# Mutating a minibinder against an Fe2OG dioxygenase domain

The target is an Fe2OG dioxygenase domain-containing protein from Actinomycetota. Its binding site comprises an exposed strand, an adjoining sheet surface, a helix and nearby loops.

Target sequence: MAFAVQGSLFEHNERRQLGGGAFLDVRANWLKDDDDLLEALLTTVPWRAERRQMYDRVVDVPRLVSFHDLTIEDPPHPQLARIRRRLNDIYGGELGEPFTTVGLCCYRDGSDSVAWHGDTIGRSNTEDTMVAIVSLGATRIFALRPRGGGPSLRLPLAHGDLLVMGGSCQRTWEHSVPKTSTPAGPRVSIQFRPRDVR

Starting 83-residue minibinder: HNPFSFDDSDPNMTVFRIKLRLRKRKADGEAAIAVAAEAGTDEVYEYEVEELPPEGVADDGSSKTTIKYFPASQVYRGAAAAS

Backbone model:
Amino acid sequence: MAFAVQGSLFEHNERRQLGGGAFLDVRANWLKDDDDLLEALLTTVPWRAERRQMYDRVVDVPRLVSFHDLTIEDPPHPQLARIRRRLNDIYGGELGEPFTTVGLCCYRDGSDSVAWHGDTIGRSNTEDTMVAIVSLGATRIFALRPRGGGPSLRLPLAHGDLLVMGGSCQRTWEHSVPKTSTPAGPRVSIQFRPRDVR
Amino acid sequence: HNPFSFDDSDPNMTVFRIKLRLRKRKADGEAAIAVAAEAGTDEVYEYEVEELPPEGVADDGSSKTTIKYFPASQVYRGAAAAS
């Protein structure tokens, strides 16, 4: 961790080492002037949802998603391209390649969630990488736990916050967004990844 | 479990296209008024979630539309603002 002397840390927060080569980089209120972005994404993204038939009931999968490869298509909102460029400026040297895809999740209210997982499909199963998350809307807990056991971390990700999971994090930790009765409205998670990380 | 992965080949899985609409308005009706009053406001966001059948598939009546309300003053608030 480094301390800035001139207040430039207003956009920097502590990078946290998690052990085993994993880190989190958390930057509070990193994306500013974005109230219109949440509403625009909610109303313009081609959201998809799943309903699963079980033996005795129909089960809704508890979030909405959309996925866009920005090397081959325009994003559903031009600010997503600007955010990608900003992230590539900050992290591209360390990552060694650009972020190229954007995944979008909508947690419609506190009853939406995602279970414990790592982003381990593709290259992240065997290679260090980064997953960068920009959160919009309602504050939700982002929880992390080590795969081998141990206590979890619980991070509130508020509107405009940036979280980067780096190094071995997808192989050595799991993350989740637990259900809650606390948030009043929707959250959109904007997730940037390099090629073939999922 | 990958949050972006849909298994389009799963015969037990139906994937819907979703249209969301969000508008800010004065609360009218019991549900909207209750939401606004708890937050000390007279306005709500009205959040409409419309399911659409997959592209090229006729609507078989299983699609749903739901409406929710949340306080206009709290859409973008962080957890530290709870009181």
């Amino acid at each position: 961790m480094a301390f800035a002397v001139q207040g430039s840390l207003f956009e920097h927060n502590e990078r946290r080492q998690l052990g085993g080569g994993a880190f989190l980089d958390v930057r509070a209120n990193w994306l500013k002037d974005d109230d219109d972005l949440l509403e625009a994404l909610l109303t313009t993204v081609p959201w998809r949802a799943e309903r699963r038939q079980m033996y005795d009931r129909v089960v809704d999968v508890p979030r909405l998603v959309s996925f866009h490869d920005l090397t081959i298509e325009d994003p559903p909102h031009p600010q997503l391209a600007r955010i990608r460029r900003r992230l590539n400026d900050i992290y591209g040297g360390e990552l060694g390649e650009p972020f190229t895809t954007v995944g979008l999740c909508c947690y419609r209210d506190g009853s939406d969630s995602v279970a414990w997982h790592g982003d381990t499909i593709g290259r992240s199963n065997t290679e260090d990488t980064m997953v960068a998350i920009v959160s919009l809307g309602a504050t939700r807990i982002f929880a992390l736990r080590p795969r081998g056991g141990g206590p979890s971390l619980r991070l509130p990700l508020a509107h405009g916050d940036l979280l980067v999971m780096g190094g071995s994090c997808q192989r050595t930790w799991e993350h989740s967004v637990p259900k809650t009765s606390t948030p009043a409205g929707p959250r959109v998670s904007i997730q940037f990844r390099p090629r073939d990380v999922r | 479990h990958n949050p972006f992965s849909f298994d389009d080949s799963d015969p037990n899985m139906t994937v819907f296209r979703i249209k969301l609409r969000l508008r800010k308005r004065k609360a009218d009706g019991e549900a909207a008024i209750a939401v606004a009053a708890e937050a000390g406001t007279d306005e709500v966001y009205e959040y409409e979630v419309e399911e659409l059948p997959p592209e090229g598939v006729a609507d078989d009546g299983s699609s749903k539309t739901t409406i929710k309300y949340f306080p206009a003053s709290q859409v973008y608030r962080g957890a530290a603002a709870a009181s």

All structures and binding effects described here are computed, not measured. Each candidate derives from, and is compared with, the incumbent, the best design so far.

## 1. p.Ile18Glu and p.Leu20Pro

In the binder's first strand, Ile18 and Leu20 both rest against target Trp47 and Leu64, and Ile18 pairs its backbone with Trp47. With both mutations, predicted binding deteriorates sharply. No reliable pose emerges, plausibly because glutamate brings charge to a hydrophobic patch while proline disrupts the strand.

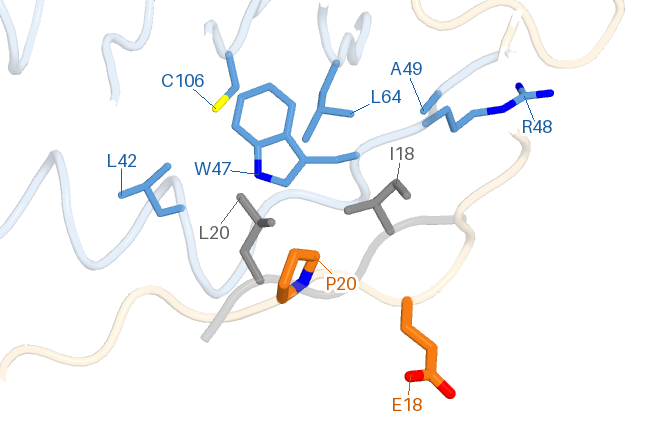
Mutations p.Ile18Glu and p.Leu20Pro are overlaid on the earlier pose near target Trp47 and Leu64, with old side chains gray, new ones orange and target residues blue. These views use one predicted model apiece and draw its polar contacts as dashes; the description keeps to bonds found in a majority of the models.

## 2. p.Leu20Pro

Binder Leu20, which contacts target Leu42, Trp47 and Leu64, now changes alone. Of the two designs, the better predicted binder is by far the incumbent. Proline alone leaves the placement uncertain, probably because it removes hydrophobic bulk and suits strand geometry poorly.

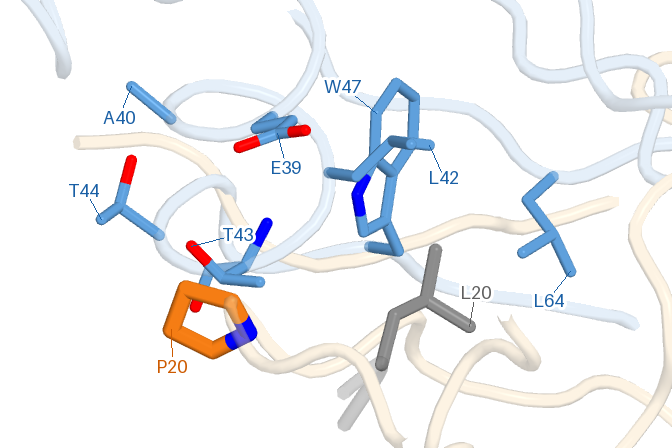
Mutation p.Leu20Pro is overlaid on the earlier pose near target Leu42, Trp47 and Leu64.

## 3. p.Phe4Trp and p.Tyr45Asn

Binder loop residue Phe4 lies against target Cys105, Gln191 and Arg193, among others, while second-strand Tyr45 hydrogen-bonds to target Glu39. The mutations have a neutral influence on predicted binding, so the incumbent stays. Trp4 adds hydrogen bonds to target Gln191 and Arg198, whereas Asn45 makes no lasting contact. The effects may cancel, or both may be small.

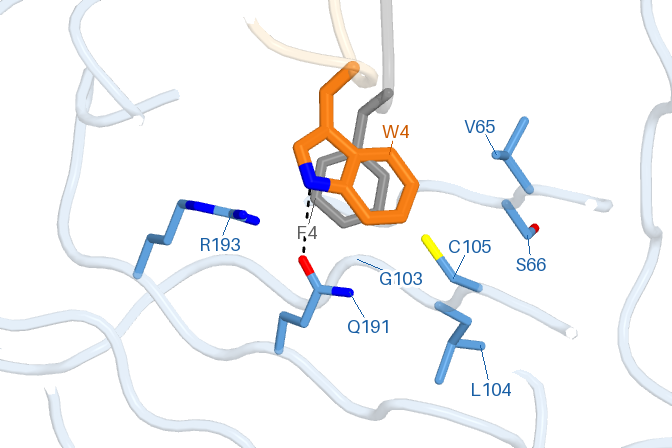
Mutation p.Phe4Trp appears beside target Val65, Cys105, Gln191 and Arg193.

## 4. p.Leu22Val and p.Arg77Met

Binder Leu22, in the first strand, touches Glu39 of the target helix, while binder loop residue Arg77 has no stable partner. The candidate's predicted affinity falls steeply, and it has no dependable pose. Valine may be too short to reach the helix, although an effect of Met77 cannot be excluded.

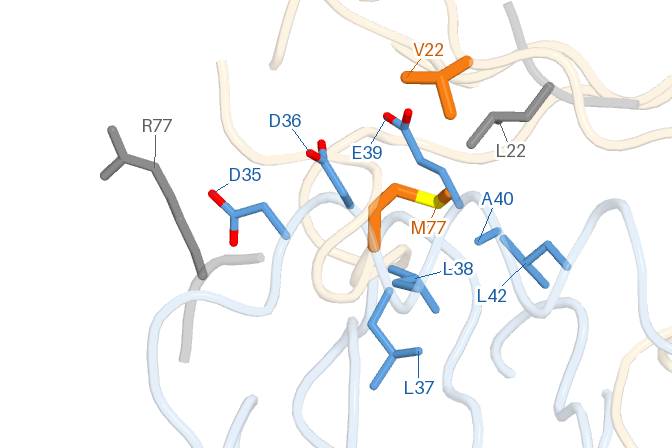
Mutations p.Leu22Val and p.Arg77Met are overlaid on the earlier pose near target Leu38 and Glu39.

## 5. p.Val15Asp and p.Leu20Thr

In the binder's first strand, Val15 rests on target Arg48, and Leu20 on the patch around target Trp47. The candidate is predicted to underperform the incumbent by a wide margin. Its placement is unresolved. Threonine probably covers the patch poorly, and aspartate generally destabilizes strands, so either could be responsible.

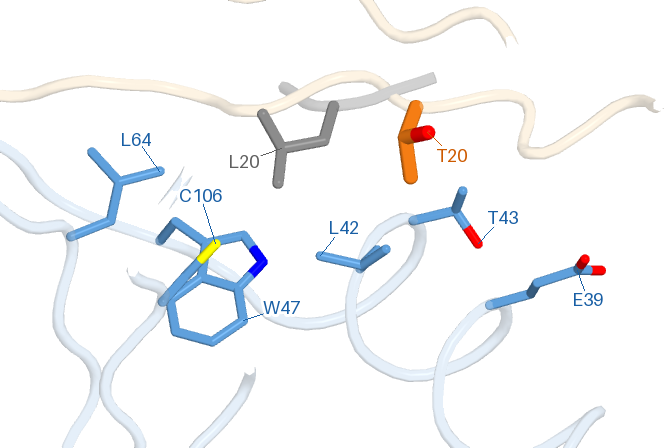
Mutation p.Leu20Thr is overlaid on the earlier pose near target Leu42, Trp47 and Leu64.

## 6. p.Asp8Glu and p.Met13Gly

Binder loop residue Asp8 makes no persistent contact, and first-strand Met13 lies against target Glu50 and Arg52. Together the mutations strengthen predicted binding, and the candidate becomes the incumbent.

Glu8 forms a salt bridge with target Arg48, Gly13 only grazes the target, and binder Gln74 gains a backbone hydrogen bond with target Gly185. Glutamate's longer reach is a plausible cause, though glycine may also let the strand settle differently.

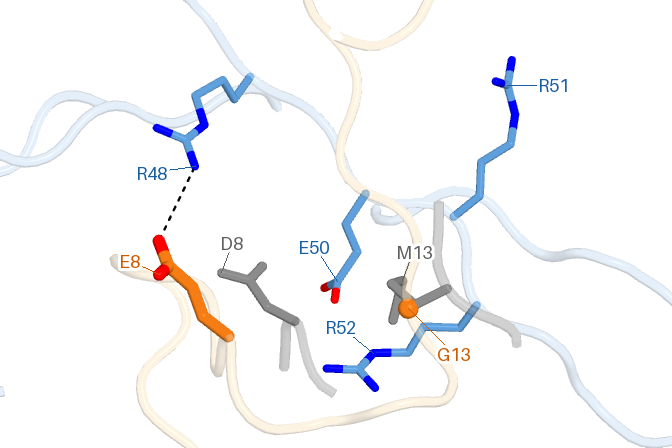
Mutations p.Asp8Glu and p.Met13Gly appear with target Arg48, Glu50, Arg51 and Arg52.

## 7. p.Arg17Trp and p.Tyr45Asn

Binder strand residues Arg17 and Tyr45 only brush target Trp47 and Glu39, respectively. With these mutations, predicted binding deteriorates. Trp17 gains contact with target Pro46, Trp47 and Arg48, but Asn45 is disengaged, and binder Leu22 loses target Leu38 and Leu42. The added bulk may draw the strand away from the helix, although neither mutation is isolated.

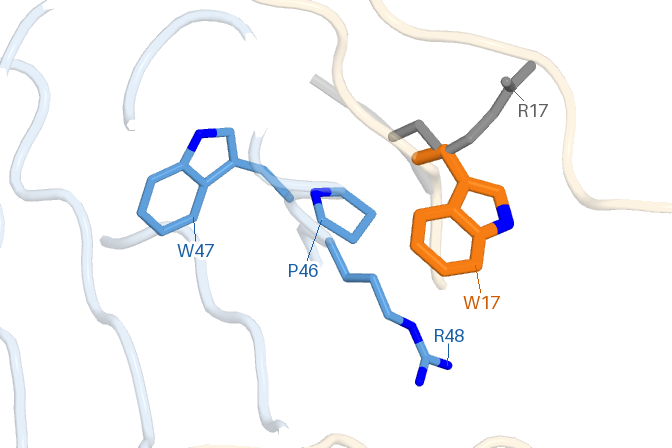
Mutation p.Arg17Trp appears beside target Pro46, Trp47 and Arg48.

## 8. p.Glu51Ala

Glu51, in the binder's second strand, forms a salt bridge with target Arg51. Between incumbent and candidate, the better predicted binder is the incumbent. Alanine keeps no regular contact with the target, suggesting that the charge pair contributes to the interface.

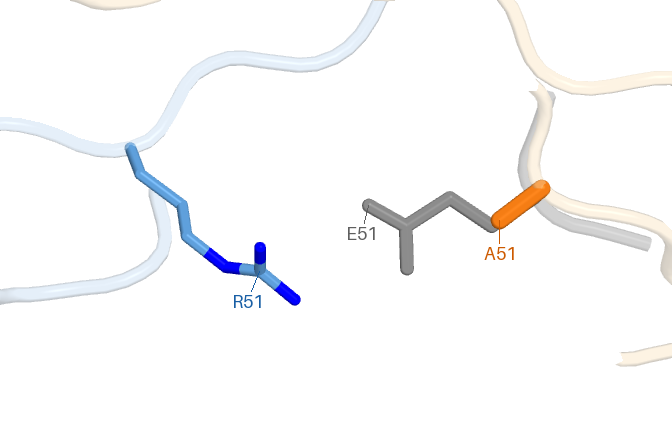
Binder mutation p.Glu51Ala appears beside target Arg51.

## 9. p.Ile18Val

Binder Ile18 pairs its backbone with target Trp47 and touches target Leu64. Shortening this first-strand side chain favors predicted binding, and the mutation is carried forward. Val18 keeps both interactions, while binder Val15 and Arg17 gain contact with target Glu50 and Pro46, respectively. A smaller, still β-branched residue may let the strands fit more closely.

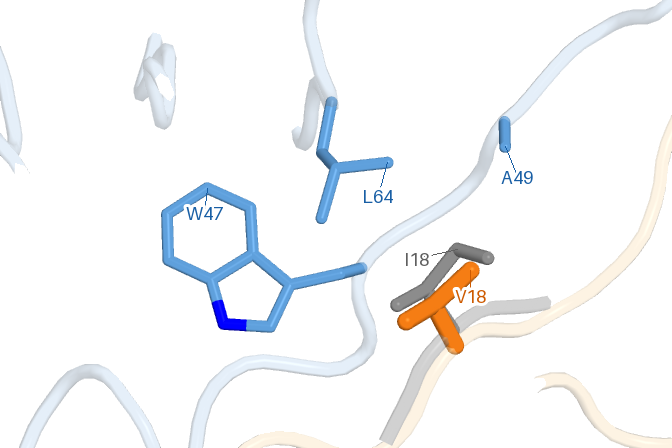
Mutation p.Ile18Val appears with target Trp47, Ala49 and Leu64.

## 10. p.Ser5Glu and p.Tyr47Leu

Binder loop residue Ser5 lacks a stable partner, while second-strand Tyr47 lies against target Arg108 and Pro186 and hydrogen-bonds to the Arg108 backbone. The candidate's predicted affinity increases, making it the incumbent.

Glu5 touches target Phe67 and forms a salt bridge with target Arg198. Leu47 keeps the packing without the hydrogen bond, and binder Leu22 and Phe70 now reach target Pro186. The gain could reflect the added charge, closer packing around Pro186, or both.

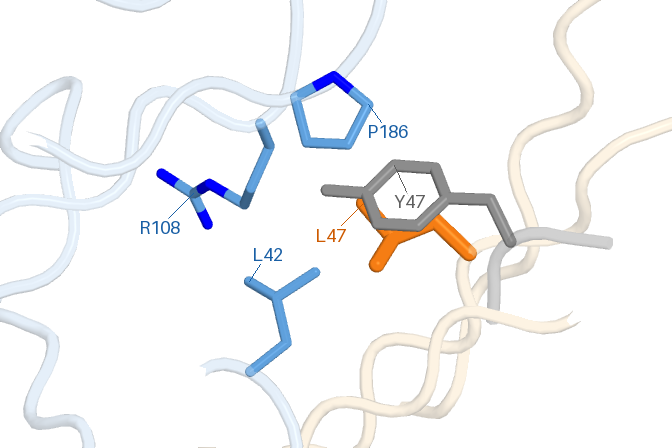
Binder mutation p.Tyr47Leu appears with target Leu42, Arg108 and Pro186.

## 11. p.Phe4Gln

Binder Phe4 rests on target Cys105, Gln191 and Arg193. The candidate matches the incumbent in predicted binding and is not kept. Gln4 hydrogen-bonds to Gln191 and Arg193, so polar interactions may substitute for aromatic packing on this partly polar surface.

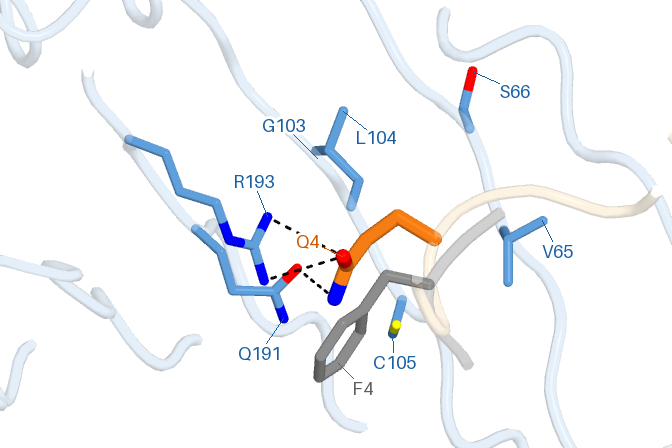
Mutation p.Phe4Gln appears with target Cys105, Gln191 and Arg193.

## 12. p.Leu20Ser and p.Val75Thr

Binder Leu20 covers target Leu42, Trp47 and Leu64, and loop residue Val75 shares a backbone hydrogen bond with target Ala138. The mutations greatly weaken predicted binding, leaving no trustworthy pose. Loss of hydrophobic cover would fit the other Leu20 replacements, though Thr75 may contribute.

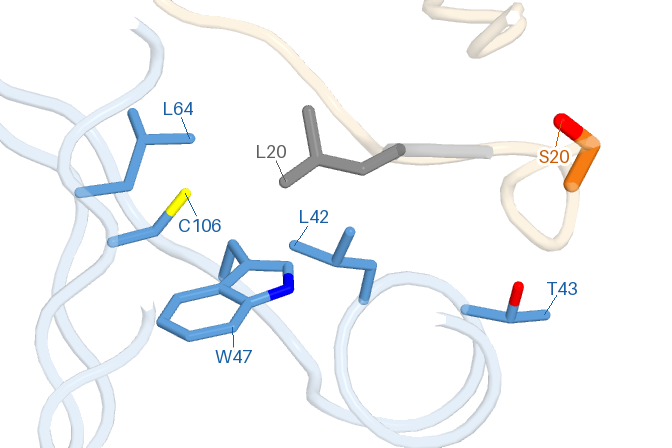
Mutation p.Leu20Ser is overlaid on the earlier pose near target Leu42, Trp47 and Leu64.

## 13. p.Glu5Asp

Binder Glu5 touches target Phe67 and pairs with target Arg198. With aspartate, predicted binding holds steady, and the incumbent stays. Asp5 maintains neither contact, so both appear dispensable. The gain in candidate 10 may therefore come from Leu47 or simply from negative charge in this loop.

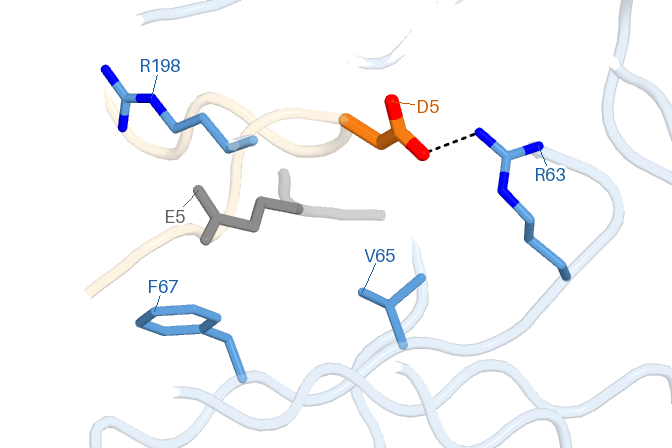
Mutation p.Glu5Asp appears with target Phe67 and Arg198.

## 14. p.His1Phe and p.Leu22Gln

The binder's terminal His1 grazes target Ile121, while Leu22 now sits among target Leu38, Glu39, Leu42 and Pro186. Of the two designs, the incumbent is predicted to bind better. Neither new residue holds a contact, the pose shifts, and salt bridges to target Arg48 and Arg52 disappear. Glutamine probably suits this largely hydrophobic site poorly, but its effect is not separated from that of Phe1.

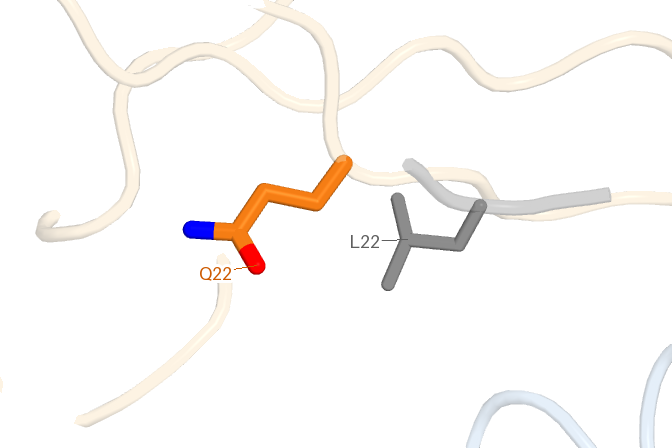
Mutation p.Leu22Gln is shown with the old binder overlaid on the new pose.

## 15. p.Pro3Trp and p.Phe4Trp

Binder Pro3 touches target Val114 and His117 and makes a backbone hydrogen bond to target Arg63, while Phe4 contacts target Cys105, Gln191 and Arg193. Enlarging both has a neutral influence on predicted binding, and neither mutation is kept. Trp3 retains the packing but loses the hydrogen bond, and Trp4 turns toward target Phe67, Asp119 and Arg198. This loop seems to have several comparable arrangements.

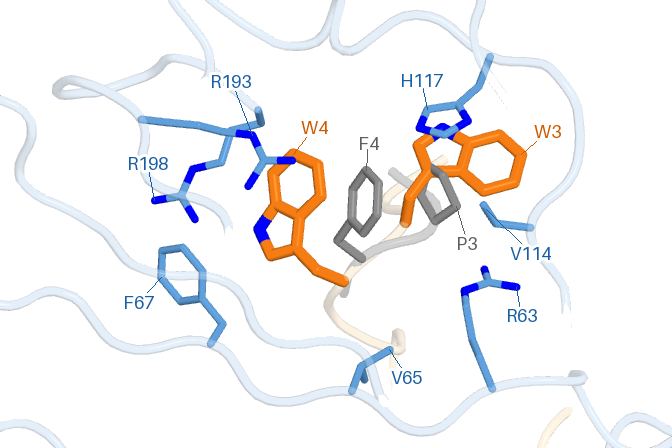
Mutations p.Pro3Trp and p.Phe4Trp appear with target Phe67, Val114, His117 and Arg193.

## 16. p.Glu8Asp and p.Leu22Asp

Binder Glu8 pairs with target Arg48, and Leu22 contacts the target's helix and Pro186. The candidate's predicted affinity drops sharply, and no clear pose is found. Charge beside the helix leucines is probably costly, and the shorter Asp8 may miss Arg48.

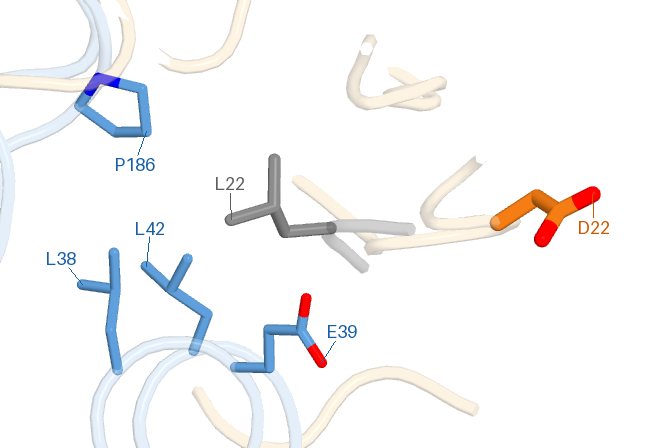
Mutation p.Leu22Asp is overlaid on the earlier pose near target Leu38, Glu39, Leu42 and Pro186.

## The resulting design and the target's preferences

Candidate 10 is the best design overall, with far better predicted binding than the start. It carries p.Ser5Glu, p.Asp8Glu, p.Met13Gly, p.Ile18Val and p.Tyr47Leu.

Final sequence: HNPFEFDESDPNGTVFRVKLRLRKRKADGEAAIAVAAEAGTDEVYELEVEELPPEGVADDGSSKTTIKYFPASQVYRGAAAAS

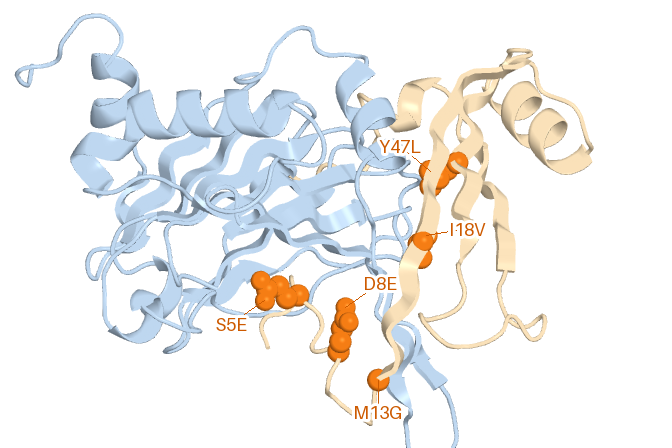
The final complex shows the target in pale blue and the binder in pale orange, with side chains that differ from the start as orange spheres.

The predictions favor a binder whose residues 12, 14, 16 and 18 pair backbones with target Gln53, Arg51, Ala49 and Trp47. Valine is preferred to isoleucine at binder position 18. Leucines at 20 and 22 cover the hydrophobic surface formed by target Leu38, Leu42, Trp47 and Leu64, while binder Leu47 and Phe70 extend the packing to target Pro186.

Around this core, the predictions favor acidic residues facing target arginines: binder Glu51 opposite Arg51 and, less certainly, Glu8 opposite Arg48, introduced together with Gly13. Binder positions 3 to 5 tolerate varied side chains, and extra contacts there need not help.

The changes to avoid are proline at binder position 20 and loss of the acid at 51. Polar or shorter residues at 20 and 22, aspartate at 15 and tryptophan at 17 also appear unfavorable, although that evidence comes only from paired mutations.